Biochemist: The target is subunit IIA of a PTS sugar transporter from Halobacillus.

Target sequence: MNKKRVRVSSPFSGKLVQLTDISKQKFSNKMMGEGIAIEPTEGEMAAPVSGEVTQIFPTKHAVNLLTDTGVELLIQVGIDAENLEGVGFETNIKEKSRVSTGDSLITFDLAKVSRELTGLASPIVIMNRNKVAQFSYTSKTHVIKGETIIMELELTE

Starting binder, a 66-residue minibinder: RSFLESLLRLGERKMELEAAASEEEFQRIAREVLEEFKNSSRNVREFRDNVIRRARPAFERNMAAQ

This is the structural model for those sequences.
């Protein structure tokens, strides 16, 4: 059986948490299910997959990626970091550029950003769930950016 | 609706656009999406516009495969 699979590494080094444990506002089950997030211990977001950068938000706290297999991923720092309006965030990638797993996407001043946010839990989300037949999640609680596989996606045809 | 919730909703709308059965349906959904997020933040509106643009090639491929 030659079903396509996508292995998703952690975009942050830190502690893996459930989105349901950290959100004051429950995300819809239809959109997130239980969700997955990392509380970063380092101020760097790394590419969790190889692919194309399809969006870098003006506030530089979030990035959208597209794999060659058609999976779209959104990665963001914190839940409400848009409100920082880019302060404490930098990026050296551009929209339409390609990245490989482990490449730096966004750097941020962890100490400064953590003081300004209510929490650092940082979600990684599949934006086009119709591409995924099955999700498998890691049981690990400590993850290393660009290295620890946190999800495996078995794709639909 | 929070920032993340808006982006996730737009992801769903992108899948609907890609799966549209006709140009008329694509345009109807696109108009609905533009209206749904007309008062959203700049970040959300930019993502909205990006989503609609990026849905077009997949929609056209799906139509051609019919």
């Amino acid at each position: 059986m030659n079903k396509k699979r996508v292995r998703v590494s952690s975009p942050f080094s830190g502690k893996l948490v459930q989105l349901t444990d950290i959100s004051k506002q429950k995300f819809s089950n239809k959109m997130m299910g239980e969700g997955i997030a990392i509380e970063p211990t380092e101020g760097e977001m790394a590419a969790p997959v190889s692919g194309e950068v399809t969006q870098i938000f003006p506030t530089k706290h979030a990035v959208n990626l597209l794999t060659d297999t058609g999976v779209e991923l959104l990665i963001q720092v914190g839940i409400d970091a848009e409100n920082l309006e880019g302060v404490g965030f930098e990026t050296n990638i551009k929209e339409k550029s390609r990245v490989s797993t482990g490449d730096s996407l966004i750097t941020f001043d962890l100490a400064k950003v953590s003081r300004e946010l209510t929490g650092l839990a940082s979600p990684i989300v599949i934006m086009n769930r119709n591409k995924v037949a099955q999700f498998s999640y890691t049981s690990k609680t400590h993850v290393i950016k660009g290295e620890t596989i946190i999800m495996e996606l078995e794709l639909t045809e | 609706r929070s920032f993340l919730e808006s982006l996730l909703r737009l992801g769903e709308r992108k899948m609907e656009l890609e799966a549209a059965a006709s140009e008329e349906e694509f345009q109807r959904i696109a108009r609905e999406v533009l209206e749904e997020f007309k008062n959203s933040s700049r970040n959300v509106r930019e993502f909205r516009d990006n989503v609609i643009r990026r849905a077009r090639p997949a929609f056209e491929r799906n139509m051609a495969a019919q």

What is the site like?

Structural biologist: The binder's first and third helices cover hydrophobic target residues, including Phe27, Phe57, Leu74, Val125 and Met127, and polar ones, including Gln55, Thr59, Glu72 and Glu82. Every structure and change in binding here is computed, not measured.

Biochemist: Does mutating the binder's Leu7 to Phe and Arg54 to Lys make a better binder?

Structural biologist: No, a far poorer one is predicted. Leu7 lies against target Phe57 and Leu74, and Arg54 forms a salt bridge with target Glu72. The candidate has no reliable pose, so neither mutation can be singled out.

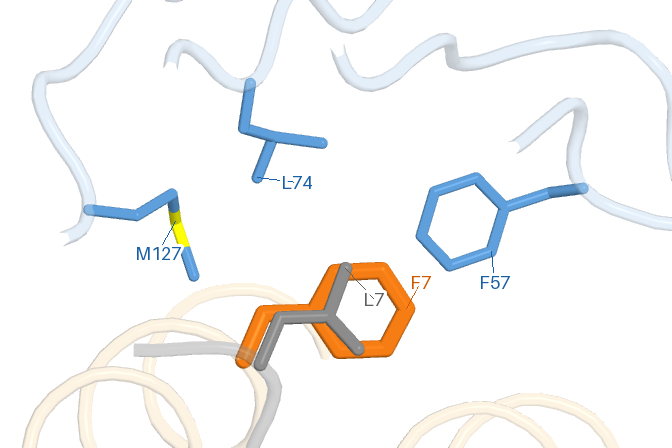
Leu7 to Phe near target Phe57, Leu74 and Met127, with the old side chain gray, the new orange and target residues blue. Here and below, any dashes link polar atoms that lie close in one sampled model; a bond that most other predictions lack is treated as absent in the text.

Biochemist: Would Glu12 to Met with Glu46 to His compromise the hold?

Structural biologist: Yes, severely, in the prediction. Glu12 only grazes target Met31, while Glu46 rests on target Pro58. The candidate cannot be placed confidently, and those modest contacts don't explain why.

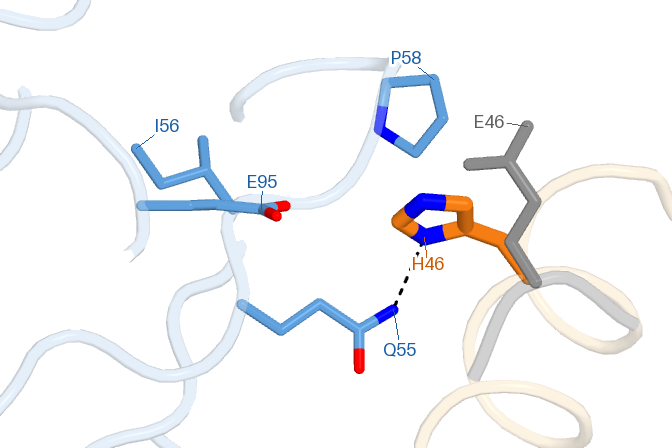
Glu46 to His near target Gln55 and Pro58.

Biochemist: Is the effect of Lys14 to Arg positive, negative or null?

Structural biologist: Strongly negative for predicted affinity. Arginine keeps the salt bridge to target Glu72 but no longer packs against it, and binder Phe47 leaves target Asn64. These small shifts hardly account for the drop.

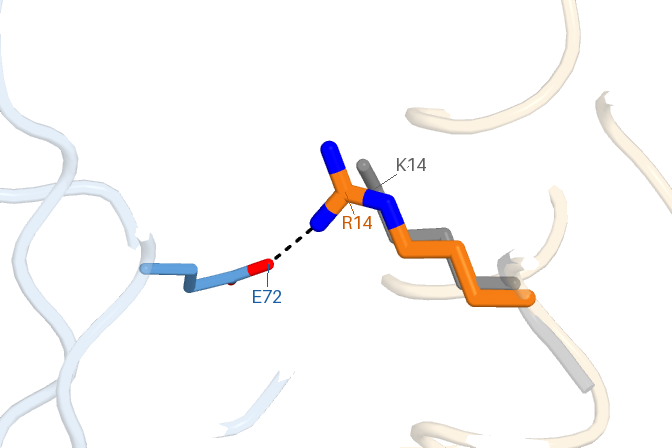
Lys14 to Arg beside target Glu72.

Biochemist: Suppose we swap Leu8 to Glu. An upgrade?

Structural biologist: No, a large predicted downgrade. Leucine nestles against target Met31, Met32, Val125 and Met127; glutamate merely skims the target from Ser28 to Met31. A charge probably suits that greasy patch poorly.

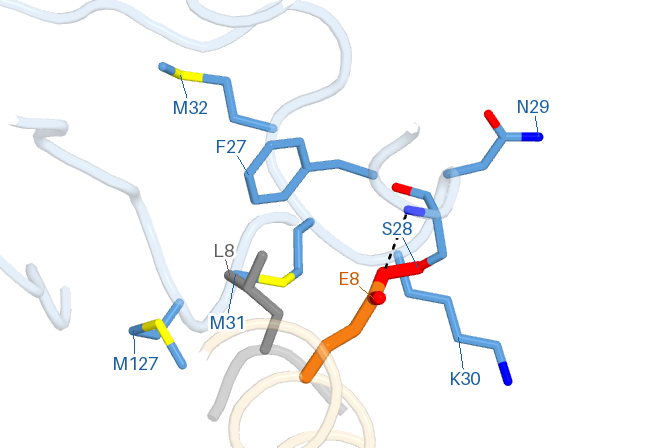
Leu8 to Glu near target Met31, Met32 and Met127.

Biochemist: Do Leu4 to Met, Glu5 to Asp and Leu7 to Lys improve on the baseline?

Structural biologist: No, binding is predicted to be much poorer, with no trustworthy pose. Leu4 and Glu5 both touch target Phe27 in the baseline. Putting lysine beside target Phe57 and Leu74 may be costly, but it isn't isolated.

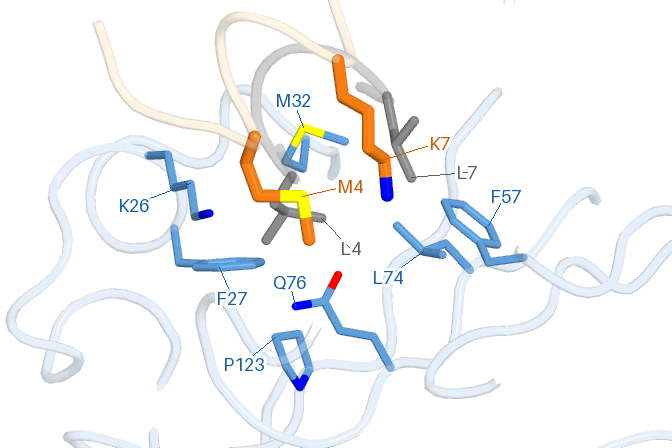
Leu4 to Met and Leu7 to Lys near target Phe27, Phe57 and Leu74.

Biochemist: Would Asn50 to Val, Arg53 to Glu and Asn62 to Arg loosen the grip?

Structural biologist: Yes, the modelled grip weakens. Asn50 hydrogen-bonds to target Gln55 and the Thr54 backbone, which valine's side chain cannot do. Binder Arg54 also loses its salt bridge. The other mutated positions make no lasting target contact.

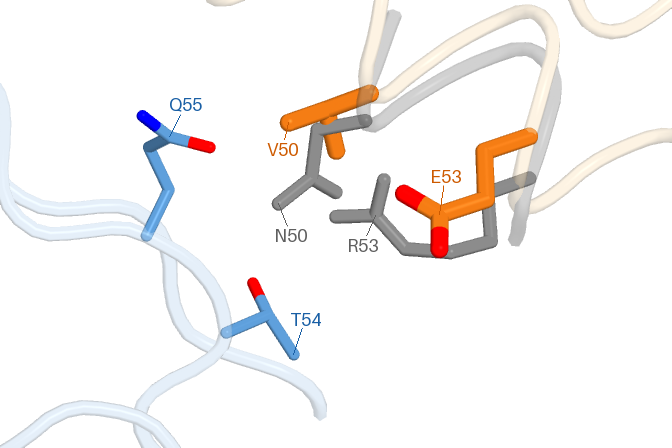
Asn50 to Val and Arg53 to Glu, with target Thr54 and Gln55.

Biochemist: What is the effect of Leu4 to Phe with Glu12 to Asp?

Structural biologist: Negative, by prediction. Phe4 keeps leucine's contacts with target Phe27 and Pro123 and reaches others, including Leu74 and Val125, while Asp12 gains a salt bridge to target Arg129. The added contacts don't explain the decline.

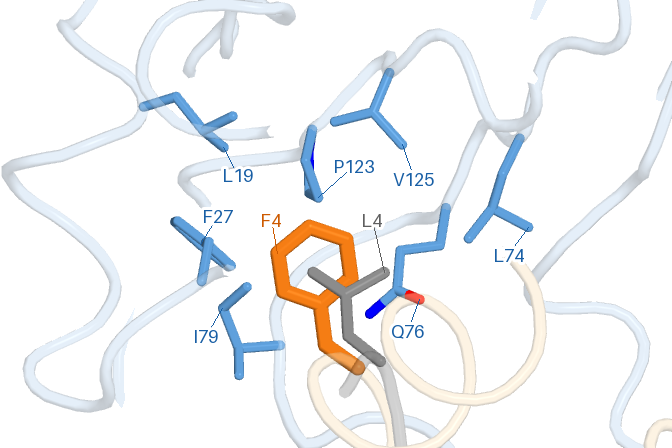
Leu4 to Phe among target Phe27, Leu74, Pro123 and Val125.

Biochemist: Is Glu12 to Asp with Arg42 to Tyr an upgrade?

Structural biologist: No, more of a wash in predicted binding. Tyrosine rests on target Pro58 as arginine does, and Asp12 just brushes target Lys30. This hints that Phe4 was the previous candidate's problem.

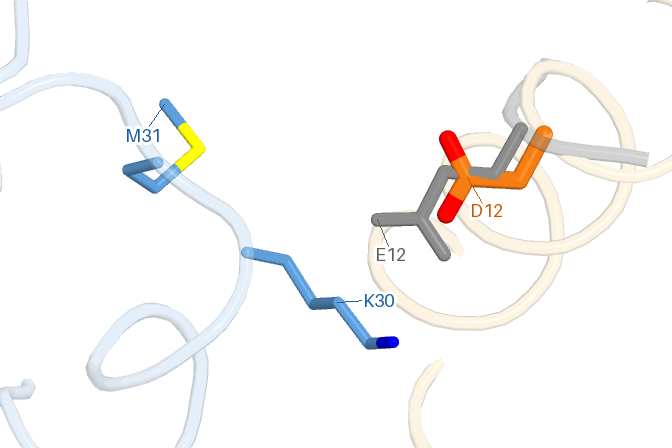
Glu12 to Asp near target Lys30 and Met31.

Biochemist: Does Leu34 to Arg give a better binder?

Structural biologist: Yes, it is predicted to be better, and becomes the baseline. Neither side chain at this second-helix position steadily touches the target. Binder Leu4 gains target Met32 and binder Glu5 loses target Gln25, but the contacts offer no clear cause.

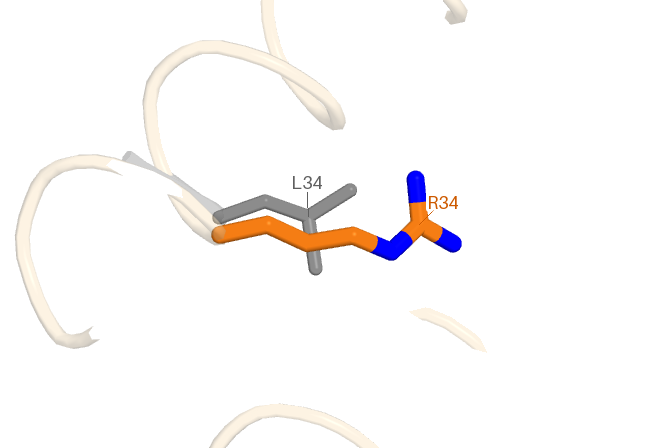
Leu34 to Arg, with no target residue close enough to draw.

Biochemist: Would Phe3 to Val, Phe47 to Leu and Asn50 to Ser compromise the hold?

Structural biologist: Yes, badly, by prediction, and no dependable pose emerges. Both phenylalanines press on target Phe57, and Asn50 bonds to target Thr54 and Gln55. Shrinking them together plausibly removes too much support.

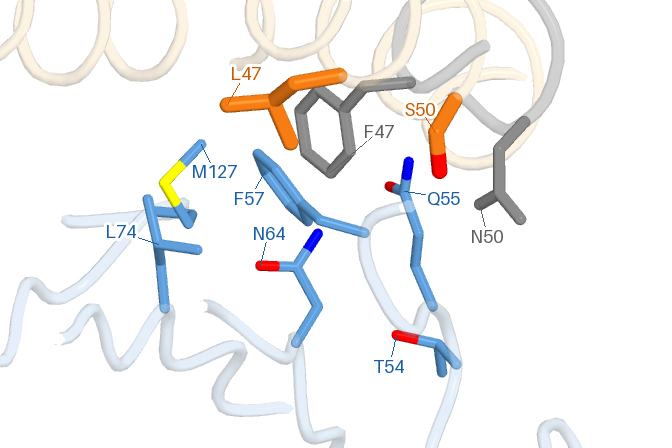
Phe47 to Leu and Asn50 to Ser near target Gln55, Phe57 and Met127.

Biochemist: Glu12 to Arg, Glu46 to Asp and Phe47 to Leu: positive, negative or null?

Structural biologist: Strongly negative, as computed. Arg12 settles on target Met31, and Asp46 trades target Pro58 for a backbone hydrogen bond with Gln55. Leu47 keeps target Phe57 but loses Gln55, Asn64 and Met127, suggesting that the broad ring matters.

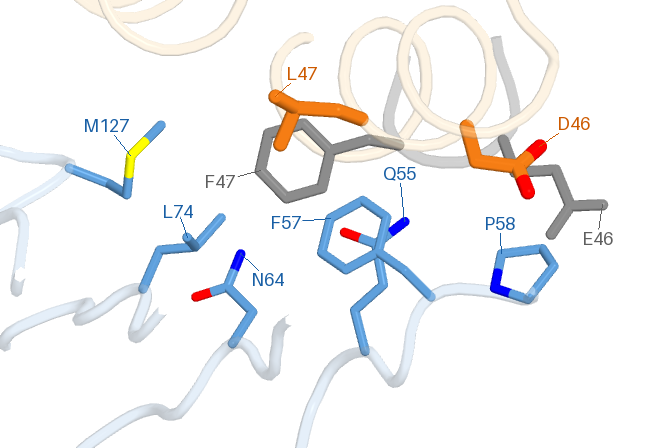
Phe47 to Leu and Glu46 to Asp near target Gln55, Phe57 and Pro58.

Biochemist: Suppose we take Phe3 to Asp, Asn50 to His and Arg54 to Tyr. An upgrade?

Structural biologist: No, a predicted downgrade. Asp3 abandons target Phe57 and His61 and, despite a backbone hydrogen bond, puts like charge beside target Glu82. His50 loses asparagine's hydrogen bonds, and Tyr54 exchanges the salt bridge for a hydrogen bond to target Lys96. Any could contribute.

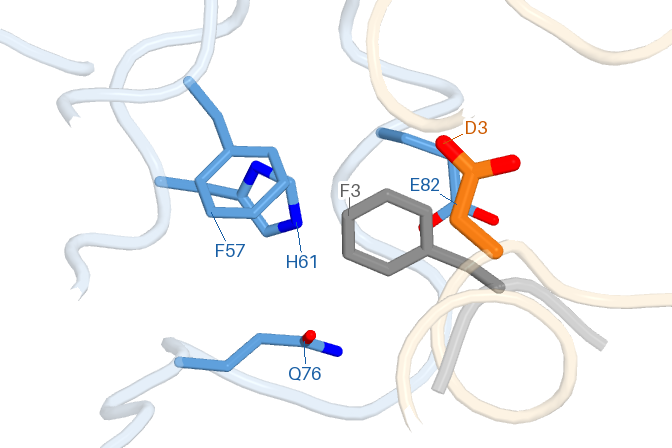
Phe3 to Asp near target Phe57, His61 and Glu82.

Biochemist: Is the binder better with Leu7 to Trp and Leu8 to Met?

Structural biologist: No, it is expected to bind far more poorly, and its placement is uncertain. The leucines meet the target's hydrophobic surface, including Leu74 and Met127. Tryptophan may be too bulky, as phenylalanine may have been at position 7.

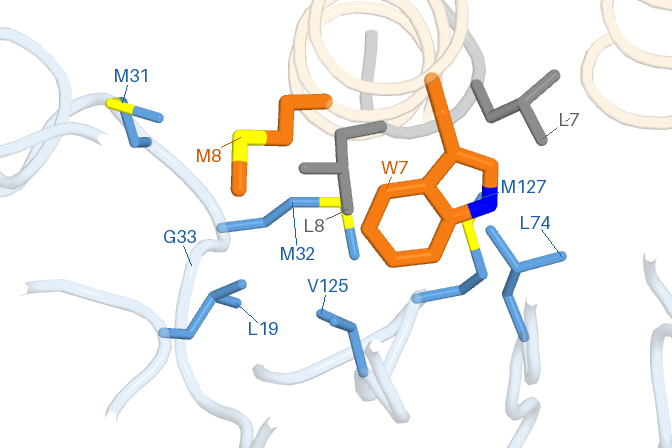
Leu7 to Trp and Leu8 to Met near target Met31, Leu74 and Met127.

Biochemist: Would Gln27 to Glu with Asn43 to Asp compromise the hold?

Structural biologist: Unlikely; the predicted hold tightens, and both join the baseline. Asp43 keeps asparagine's contacts with target Phe57 and Thr59 and adds a hydrogen bond to Thr59's backbone, a natural role for a carboxylate. That may explain the gain, though binder Glu27, away from the interface, could contribute.

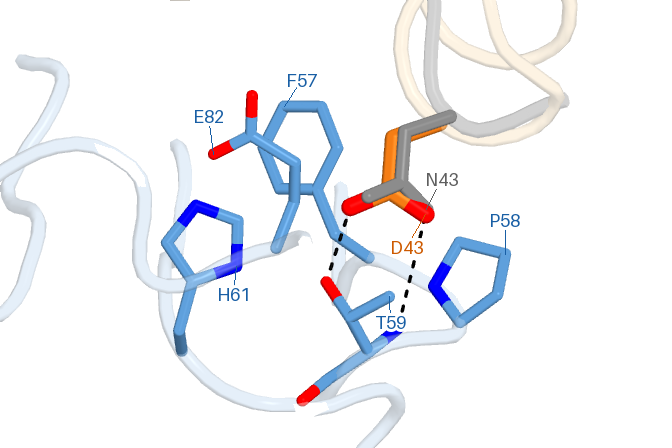
Asn43 to Asp near target Phe57, Pro58 and Thr59.

Biochemist: What is the effect of Leu7 to Ala, Lys14 to His and Met63 to Ile?

Structural biologist: Positive for predicted affinity, so all are carried forward. Ala7 leaves target Phe57 and only grazes Leu74 and Met127, His14 gives up the salt bridge to target Glu72, and position 63 stays clear of the target. A small residue at 7 might let the helix settle, but the contacts don't establish that.

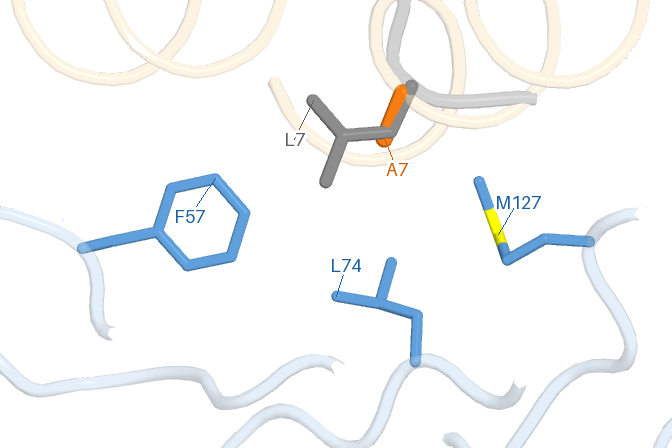
Leu7 to Ala near target Phe57, Leu74 and Met127.

Biochemist: Would Phe3 to His with Leu8 to Trp be an upgrade?

Structural biologist: No, a steep predicted downgrade, without a credible pose. In the baseline, Phe3 fits against target Phe57, His61, Ala62, Gln76 and Glu82, and Leu8 against target Val125. Both fits may be disturbed.

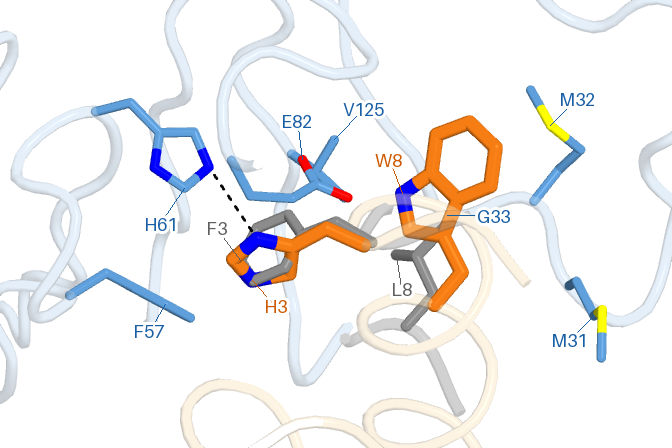
Phe3 to His and Leu8 to Trp near target Phe57, His61 and Val125.

Biochemist: Does Phe3 to His alone make a better binder?

Structural biologist: No, a poorer one is predicted. Of phenylalanine's partners, histidine retains only target Glu82, probably because its ring is smaller and more polar. The milder drop suggests Trp8 added harm in the pair.

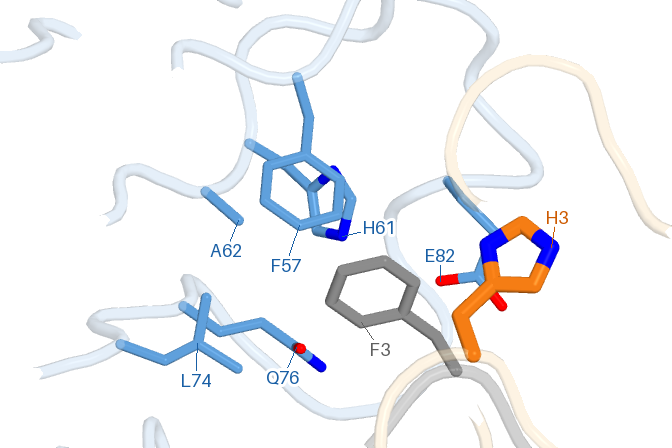
Phe3 to His near target Phe57, His61 and Glu82.

Biochemist: Would Glu5 to Arg with Arg54 to Asp weaken the hold?

Structural biologist: Yes, greatly, in the model. Arg5 loses target Phe27, Asp54 loses target Thr54 and the Glu72 salt bridge, and binder Asn50 drops its bond to the target backbone. Reversing the charge facing Glu72 is a plausible cause, though not isolated.

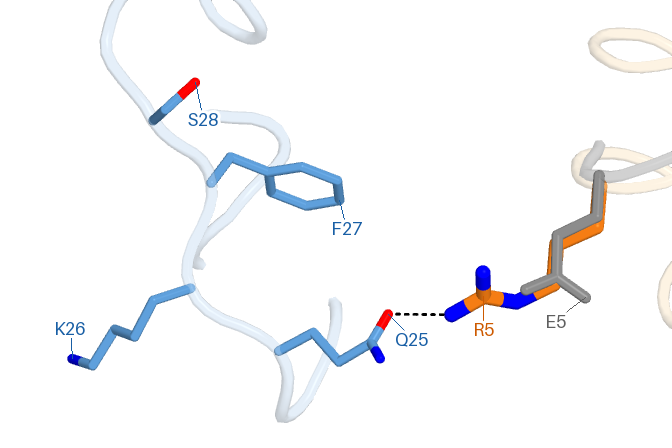
Glu5 to Arg near target Gln25 and Phe27.

Biochemist: Is Asn50 to His positive, negative or null by itself?

Structural biologist: Negative for predicted binding. Histidine lies against target Thr54 and Gln55 without asparagine's hydrogen bonds, while binder Phe47 and Arg54 lose some packing. The amide's geometry appears to matter.

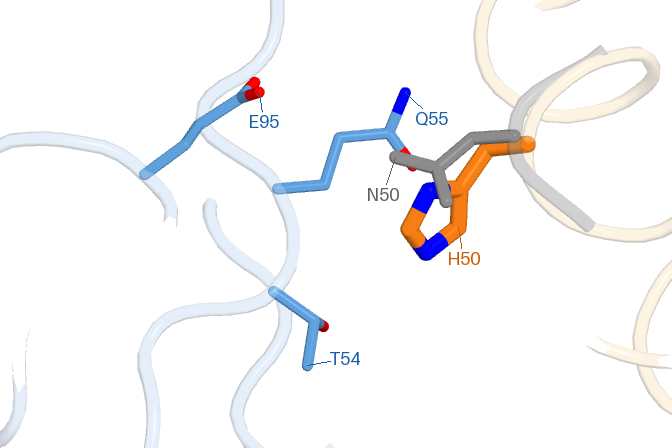
Asn50 to His beside target Thr54 and Gln55.

Biochemist: Which design is best overall?

Structural biologist: The one carrying Leu7 to Ala, Lys14 to His, Gln27 to Glu, Leu34 to Arg, Asn43 to Asp and Met63 to Ile. It is predicted to bind far better than the start, with a confidently modelled interface.

Final sequence: RSFLESALRLGERHMELEAAASEEEFERIAREVREEFKNSSRDVREFRDNVIRRARPAFERNIAAQ

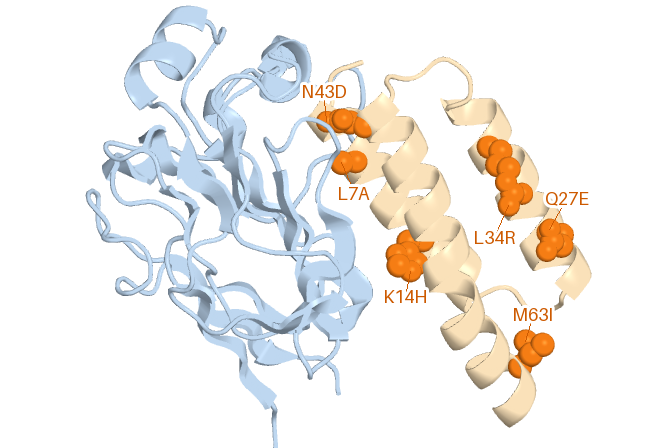
The final complex, with the target pale blue, the binder pale orange and side chains that differ from the start as orange spheres.

Biochemist: So what does this target want from a binder?

Structural biologist: The predictions favor phenylalanines at binder positions 3 and 47 against target Phe57, leucine at 4 against target Phe27 and Pro123, and leucine at 8 against target Val125. For polar contacts, they favor Asp43 bonding to target Thr59, Asn50 to target Thr54 and Gln55, and Arg54 pairing with target Glu72. Position 7 can be small, and position 14 needs no salt bridge.

They disfavor glutamate at 8, arginine at 14, and histidine at 3 or 50, each seen alone. Combined mutations also caution against bulky rings at 4, 7 or 8, shrinking Phe47 and replacing Arg54. Extra contacts alone do not ensure better predicted binding.